# An antibody Fv against a DUF7344 domain-containing protein

The binder covered a patch of a DUF7344 domain-containing protein from Haloarculaceae: a loop with both hydrophobic and acidic side chains, bordered by helices and a stretch of strand that present arginines.

Target sequence: MDNTESVQDAATEIESRLSALLHALRALRRRRVVRLLDSSLSEDVVSTRWLARQVAGTENETAPVHATSKQYKNVYNALSQTHLPTLSNANIIVYDPQRQEVRSGPALRLAVLLLDITEPTIEVFYT

Starting Fv: VH: EVQLQQSGAELVKPGASVKLSCTASGFTDTDYYMHWVKQRPEKGLEWIGRISMDTGETKYDPKFQDKATITADTSSNTAYLQLSSLTSEDTAVYYCAGVNPSQGAYWGQGTTLTVSS VL: DIQMTQSPASLSASVGETVTITCRASGNINFQLAWYQQKQGKSPQLLVYNADRLADGVPSRFSGSGSGTQYSLKINSLQPEDFGSYYCQHSFDPPRTFGGGTKLEIK

Modelled complex:
Amino acid sequence: MDNTESVQDAATEIESRLSALLHALRALRRRRVVRLLDSSLSEDVVSTRWLARQVAGTENETAPVHATSKQYKNVYNALSQTHLPTLSNANIIVYDPQRQEVRSGPALRLAVLLLDITEPTIEVFYT
Amino acid sequence: EVQLQQSGAELVKPGASVKLSCTASGFTDTDYYMHWVKQRPEKGLEWIGRISMDTGETKYDPKFQDKATITADTSSNTAYLQLSSLTSEDTAVYYCAGVNPSQGAYWGQGTTLTVSS
Amino acid sequence: DIQMTQSPASLSASVGETVTITCRASGNINFQLAWYQQKQGKSPQLLVYNADRLADGVPSRFSGSGSGTQYSLKINSLQPEDFGSYYCQHSFDPPRTFGGGTKLEIK
Repeated sequence: MDNTESVQDAATEIESRLSALLHALRALRRRRVVRLLDSSLSEDVVSTRWLARQVAGTENETAPVHATSKQYKNVYNALSQTHLPTLSNANIIVYDPQRQEVRSGPALRLAVLLLDITEPTIEVFYT
Repeated sequence: EVQLQQSGAELVKPGASVKLSCTASGFTDTDYYMHWVKQRPEKGLEWIGRISMDTGETKYDPKFQDKATITADTSSNTAYLQLSSLTSEDTAVYYCAGVNPSQGAYWGQGTTLTVSS
Repeated sequence: DIQMTQSPASLSASVGETVTITCRASGNINFQLAWYQQKQGKSPQLLVYNADRLADGVPSRFSGSGSGTQYSLKINSLQPEDFGSYYCQHSFDPPRTFGGGTKLEIK
């Protein structure tokens, strides 16, 4: 009985972290950001602008430098206002909204592992 | 192909200043950083600082903050390292390295600086 | 500032042997670690980034591993071209300090 609150607190924290992780990975744009940070030769930070160019390029099947201003601005606004805060809340990234800088967070490798397990499994199951 | 070309060897006297250059070609955008690295014989590699070729923002190792000034001319894809109040401890090979998150890291050939009376 | 402690400082090995070089960071660097090779008279070249990702063109006998504060570079089945100096560097917070280096020599 003495450990019931401690066990319940730990289970609640695990459930909260799982919910945040799964929520963060629901959007394709957020999964693309995760993959970009995992596969890129990172500085101590990357800019939101760089991320937006990469995502806009992928979404429009073109090189990042060839994405139109409208395509870029759409992605930039979505990243800065919604997706980067969501990833940061899950500890997948560290996001500085004042500087528009992003770095890898402590849960980035966990998010990558989850994608590496689930995406190929889904592909095999449905094909 | 990404290539970084550094300026030629320098022989200078103590107390003087010197400005080294590094010109990049082959990066597809300006979303890259130019780093400067010092290598003295038997001392290994020392990171001096870096500059964003997109914004011009700099970061330095504190031990070089009063010694080194990094600048850039983004229209020519050129970064500069200025070293002031030279002493014999500044005798080294200085490397630039261009780091683009999507294209990788590329190093210049190095510039030998000799500070001698 | 995060300091990198690299060991050993020098290492003698024969062709065909397997060697391991280690770096310890004074604080958690969250996999933000690179390994460089520098041959005599040449510029450093990237081998491994993000702790365990091989750079393009690097042979698969090189591998990186580690987490937190402890990282390693392993070279399986050494080849004559692998002899030279090796450096780790973190890319976590500036300053992006290097380890002290390891000189790998032919026994």

All structures and effects on binding described here came from a prediction model, not from laboratory tests. Numbering is sequential along each chain. Binder residues are marked VH or VL, and all others are the target's. Each round was compared with the baseline, the best design up to that point.

## Round 1: VH V99->L and VH P101->S

With VH V99->L and VH P101->S introduced in CDR-H3, predicted affinity held about steady, and the baseline stayed. The longer leucine kept valine's contact with L41 and reached E43. Serine retained proline's backbone hydrogen bond to L41 and its contact with W50, losing V46 but adding hydrogen bonds to S40 and L41. The polar gains may have offset the lost packing.

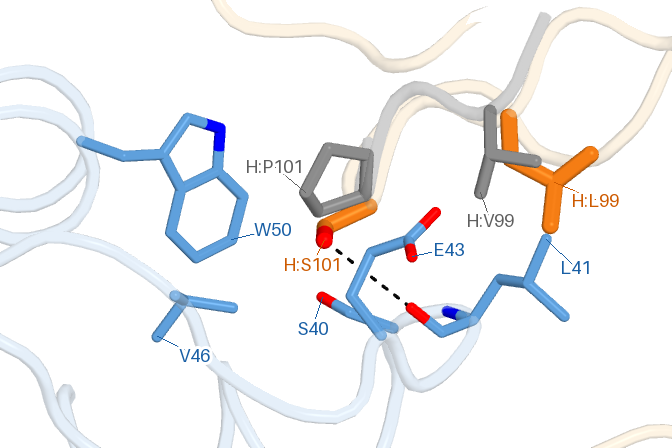
VH V99->L and VH P101->S near S40, L41, E43, V46 and W50, with old side chains gray, new ones orange and target residues blue. Only one of the repeated predictions is pictured each time, with dashes for its possible hydrogen bonds; the discussion ignores those that don't recur across predictions.

## Round 2: VH V99->L and VL R53->K

Pairing VH V99->L with VL R53->K improved predicted affinity, and both entered the baseline. The CDR-L2 lysine preserved arginine's salt bridge to D38, while the leucine left L41 and only grazed E43. Elsewhere, VH S102 gained a hydrogen bond to W50, which may have helped, but neither mutation could be credited alone.

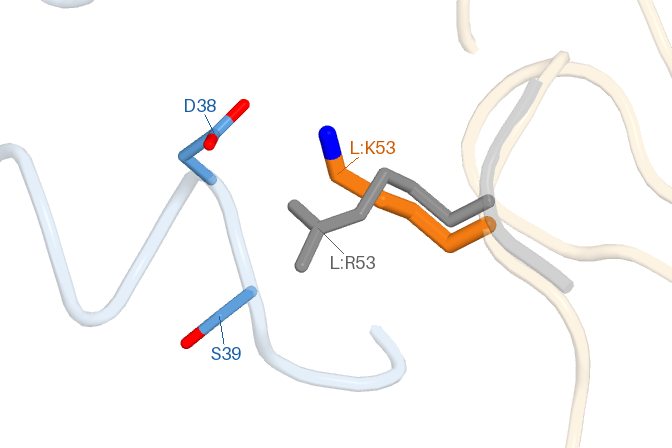
VL R53->K beside D38 and S39.

## Round 3: VL N30->Y and VL Y49->W

Taken together, VL N30->Y and VL Y49->W appeared to favor binding in the model, and both were kept. In CDR-L1, a hydrogen bond to the G105 backbone gave way to tyrosine packing against P106, a common ring-on-proline pairing. The framework tryptophan extended its predecessor's L41 contact to S39 and S40. VH Y33, VH R50 and VL Q32 also gained packing, suggesting a closer overall fit.

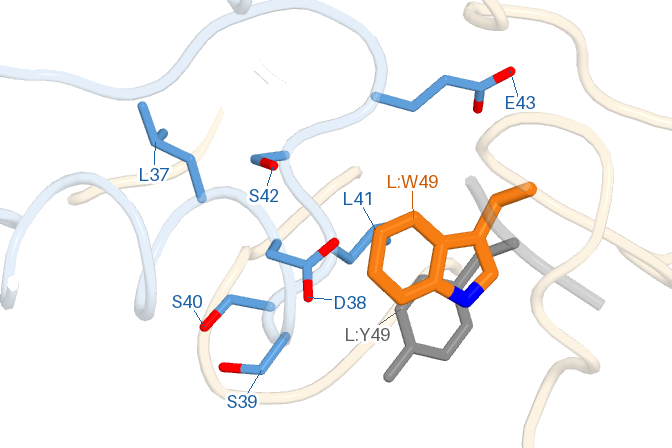
VL Y49->W along the target segment from L37 to E43.

## Round 4: VH D54->S and VL L33->F

With VH D54->S and VL L33->F in place, computed affinity hardly moved, and neither was kept. The CDR-H2 serine gave up aspartate's salt bridge to R49, suggesting that this ion pair was worth little. VL position 33 made no consistent target contact with either side chain.

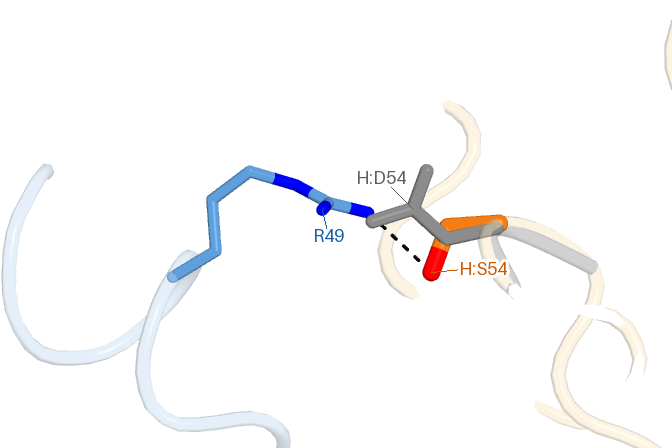
VH D54->S next to R49.

## Round 5: VL S91->Y and VL F92->V

The CDR-L3 pair VL S91->Y and VL F92->V sharply weakened predicted affinity and was dropped. The serine had sat against E43 and D44, hydrogen-bonding to the E43 backbone, while the phenylalanine had packed against P106. The mutant could not be placed reliably, so crowding by tyrosine and loss of the phenylalanine ring remained only possible causes.

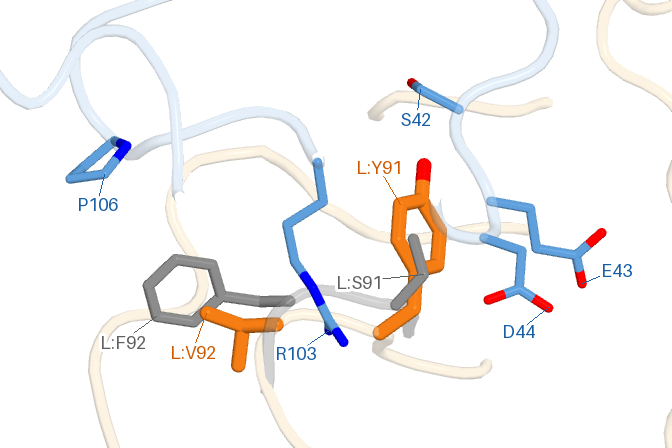
VL S91->Y and VL F92->V with S42, E43, D44, R103 and P106.

## Round 6: VH L99->S and VH P101->L

As a pair, VH L99->S and VH P101->L appeared to disfavor binding strongly in the prediction, so the baseline stood. Serine lost leucine's contact with L41, whereas the new leucine still reached V46 and W50, as proline had. VH Y33 and VH R50 lost packing too, suggesting that the effect spread beyond CDR-H3.

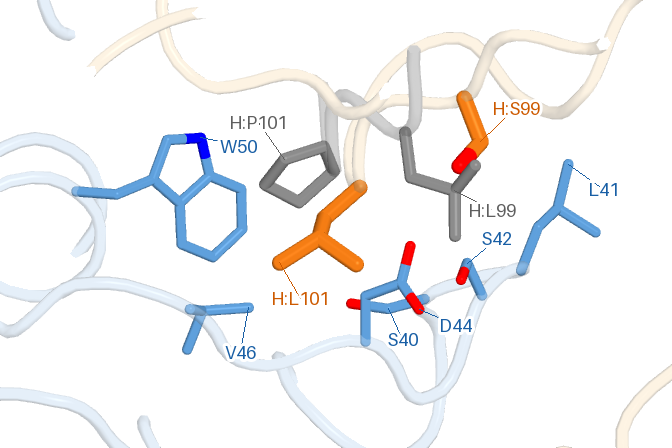
VH L99->S and VH P101->L among S40, L41, S42, D44, V46 and W50.

## Round 7: VH D31->P and VH P101->G

Once VH D31->P and VH P101->G were introduced, predicted affinity fell steeply, and both were discarded. In CDR-H1, proline lost aspartate's salt bridge to R53 and its contact with W50. Glycine, lacking a side chain, left V46 and W50 and merely brushed S40 and L41. Uncovering W50 at both positions was a plausible cause.

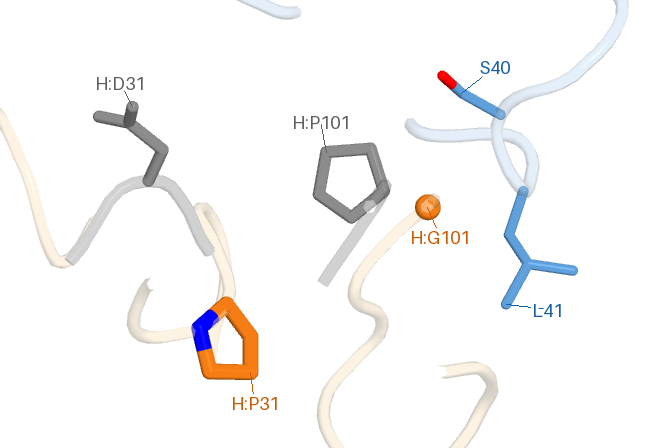
VH D31->P and VH P101->G near S40 and L41, with the old binder superposed on the new pose.

## Round 8: VH G104->R and VL L33->Y

Combining VH G104->R with VL L33->Y greatly weakened modelled affinity, leaving the baseline unchanged. The glycine had only skimmed L41, the leucine had made no lasting contact, and the mutant gave no dependable pose. Since phenylalanine had been tolerated at VL 33, a bulky arginine in CDR-H3 was the likelier, though unproven, culprit.

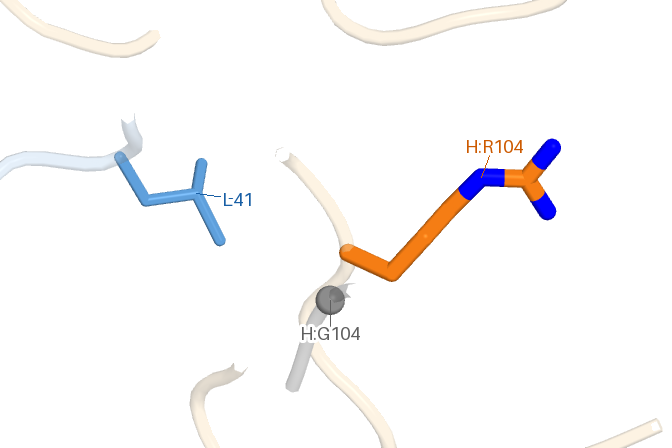
VH G104->R beside L41.

## Round 9: VH P101->V and VH S102->P

Together, VH P101->V and VH S102->P appeared highly unfavorable for computed binding and were rejected. Valine lost proline's packing on V46 and W50 and scarcely reached L41. The new proline touched W50 but could not supply serine's hydrogen bond. Shifting the proline along may also have reshaped the loop.

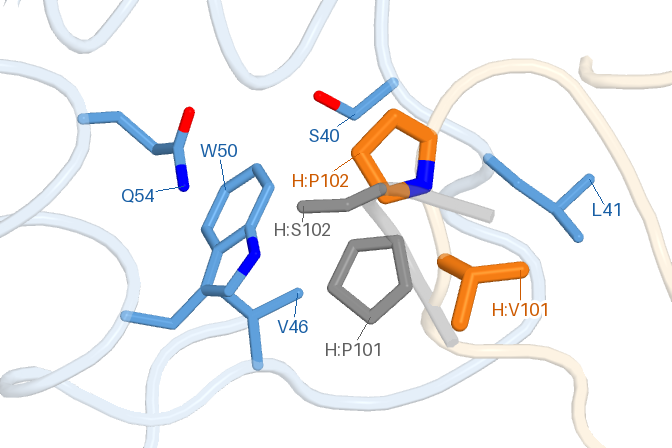
VH P101->V and VH S102->P with S40, L41, V46, W50 and Q54.

## Round 10: VH S102->H and VL F31->L

With VH S102->H and VL F31->L, expected affinity dropped a long way, and neither was retained. Histidine lost the hydrogen bond to W50 and hardly touched it. Leucine still met R109, but without the aromatic face that suits an arginine. Either change could have mattered, although both replacements of VH S102 had now lost the same bond.

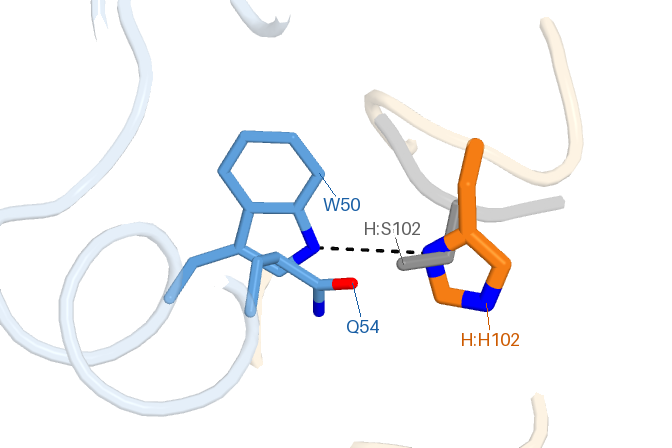
VH S102->H near W50 and Q54.

## Round 11: VH Y33->S and VH A105->N

The combination of VH Y33->S and VH A105->N weakened predicted affinity and was set aside. Tyrosine had covered V45, V46 and E101 and hydrogen-bonded to E101; serine offered only a hydrogen bond to D44. Asparagine exchanged alanine's glancing L41 contact for packing on S42. VH R50 also lost its D44 salt bridge, so the ring may have supported its neighbor.

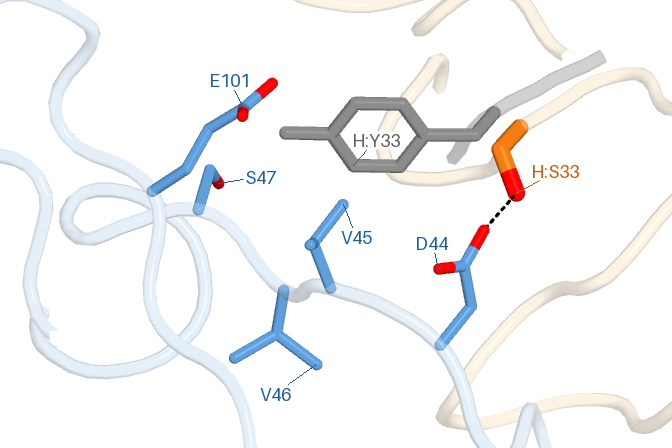
VH Y33->S with D44, V45, V46, S47 and E101.

## Round 12: VL W49->Y and VL D93->E

Jointly, VL W49->Y and VL D93->E appeared neutral for modelled binding, and the baseline stayed. The restored tyrosine touched E43 instead of S39, S40 and L41, and the longer glutamate lost aspartate's salt bridge to R103. New contacts from VH H35 and VH L99 may have compensated, but neither the tryptophan nor the bridge looked essential.

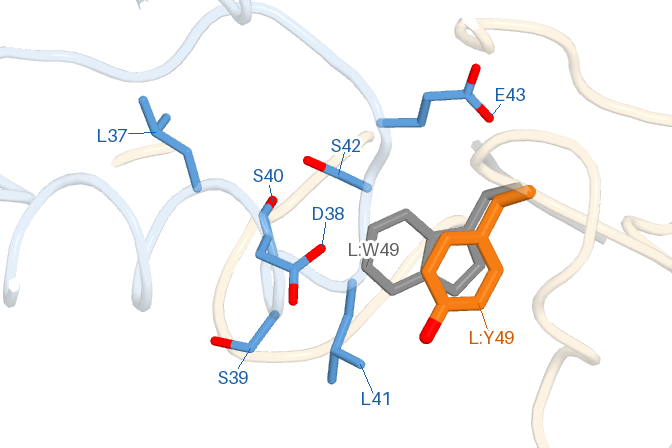
VL W49->Y along target residues L37 to E43.

## Round 13: VH R50->K and VH G104->S

With VH R50->K and VH G104->S introduced, predicted affinity fell markedly, and both were dropped. The CDR-H2 arginine had bridged D44 and E101 while lying against V45; lysine kept only the D44 bridge. Serine, like glycine, scarcely touched L41, though it could have strained the loop. New bonds from VH D31 to S47 and R49 evidently did not compensate.

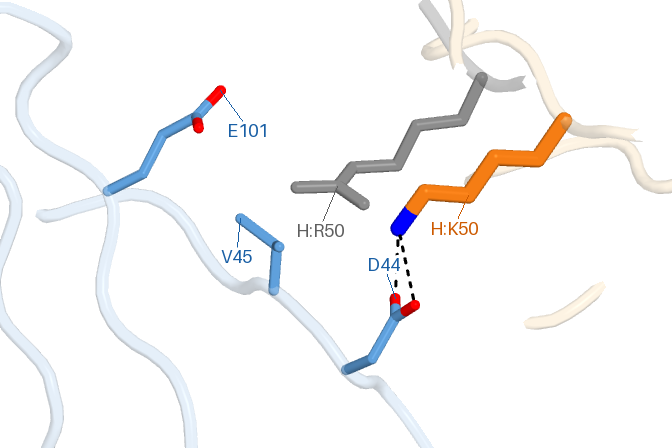
VH R50->K beside D44, V45 and E101.

## Round 14: VH T58->A and VL W49->K

Making VH T58->A with VL W49->K improved predicted affinity, and both joined the baseline. Alanine kept threonine's hydrogen bond to R99, which needed only the binder's backbone. Lysine gave up tryptophan's packing on S39 and S40, still lay against L41, and hydrogen-bonded to the S40 backbone. Its charge may have suited this acidic loop, but VL R96 lost its E43 salt bridge, and the contacts did not fully explain the gain.

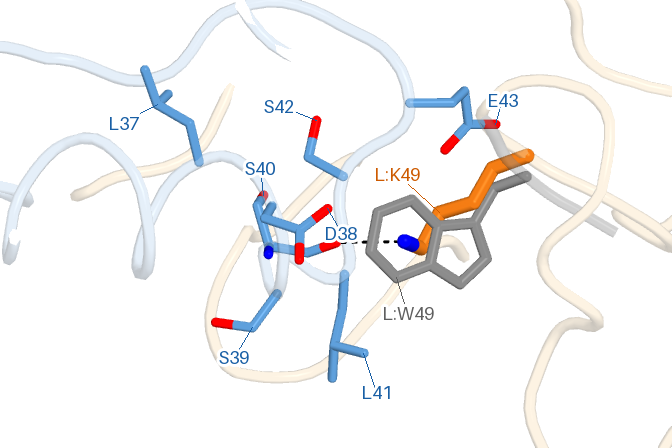
VL W49->K against the target stretch from L37 to E43.

## Round 15: VH R50->K and VL S91->R

Taken together, VH R50->K and VL S91->R appeared to disfavor predicted binding and were not kept. This time lysine held E101 but lost D44 and V45, suggesting that it could not span both acids as arginine's broad guanidinium group had. The CDR-L3 arginine preserved serine's hydrogen bond to the E43 backbone without adding a salt bridge.

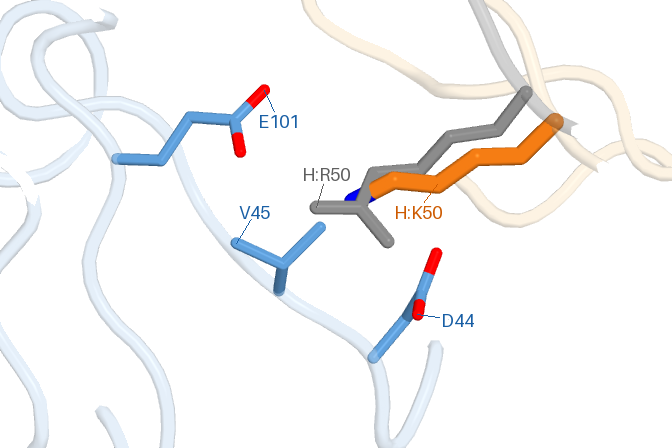
VH R50->K with D44, V45 and E101.

## The resulting design

The best design came from round 14 and carried VH T58->A, VH V99->L, VL N30->Y, VL Y49->K and VL R53->K. It was predicted to bind far better than the start, with a confidently modelled interface.

Final Fv: VH: EVQLQQSGAELVKPGASVKLSCTASGFTDTDYYMHWVKQRPEKGLEWIGRISMDTGEAKYDPKFQDKATITADTSSNTAYLQLSSLTSEDTAVYYCAGLNPSQGAYWGQGTTLTVSS VL: DIQMTQSPASLSASVGETVTITCRASGNIYFQLAWYQQKQGKSPQLLVKNADKLADGVPSRFSGSGSGTQYSLKINSLQPEDFGSYYCQHSFDPPRTFGGGTKLEIK

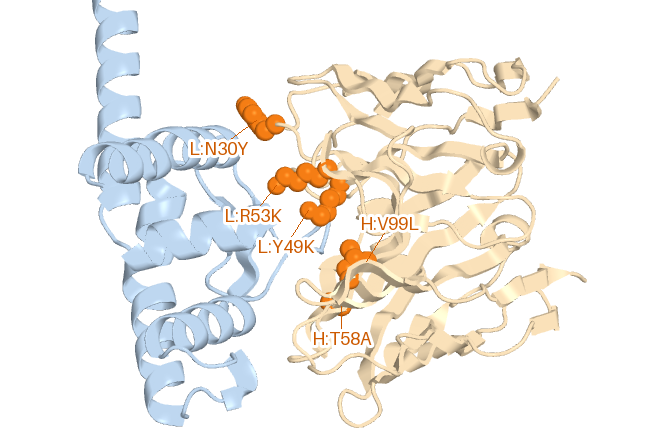
The final complex, with the target pale blue, the binder pale orange and side chains that differ from the start as orange spheres.

## What this target wants from a binder

Because mutations came in pairs, preferences at single positions remained inferences. On the heavy chain, the predictions favored VH R50 spanning D44 and E101, and an aromatic VH Y33 over V45 and V46. Around W50, they favored VH D31, which also paired with R53, the compact VH P101, and a small hydrogen-bonding VH S102. Serine was the only replacement at VH 101 seen without a predicted penalty.

On the light chain, they favored rings at VL 30 and VL 92 against P106 and at VL 31 against R109, with lysines at VL 49 and VL 53 facing S40 and D38. The salt bridges to R49 and R103 seemed negotiable.

The predictions argued against shortening VH R50 to lysine, stripping contacts from W50, putting bulky side chains at VL S91, or replacing VH G104.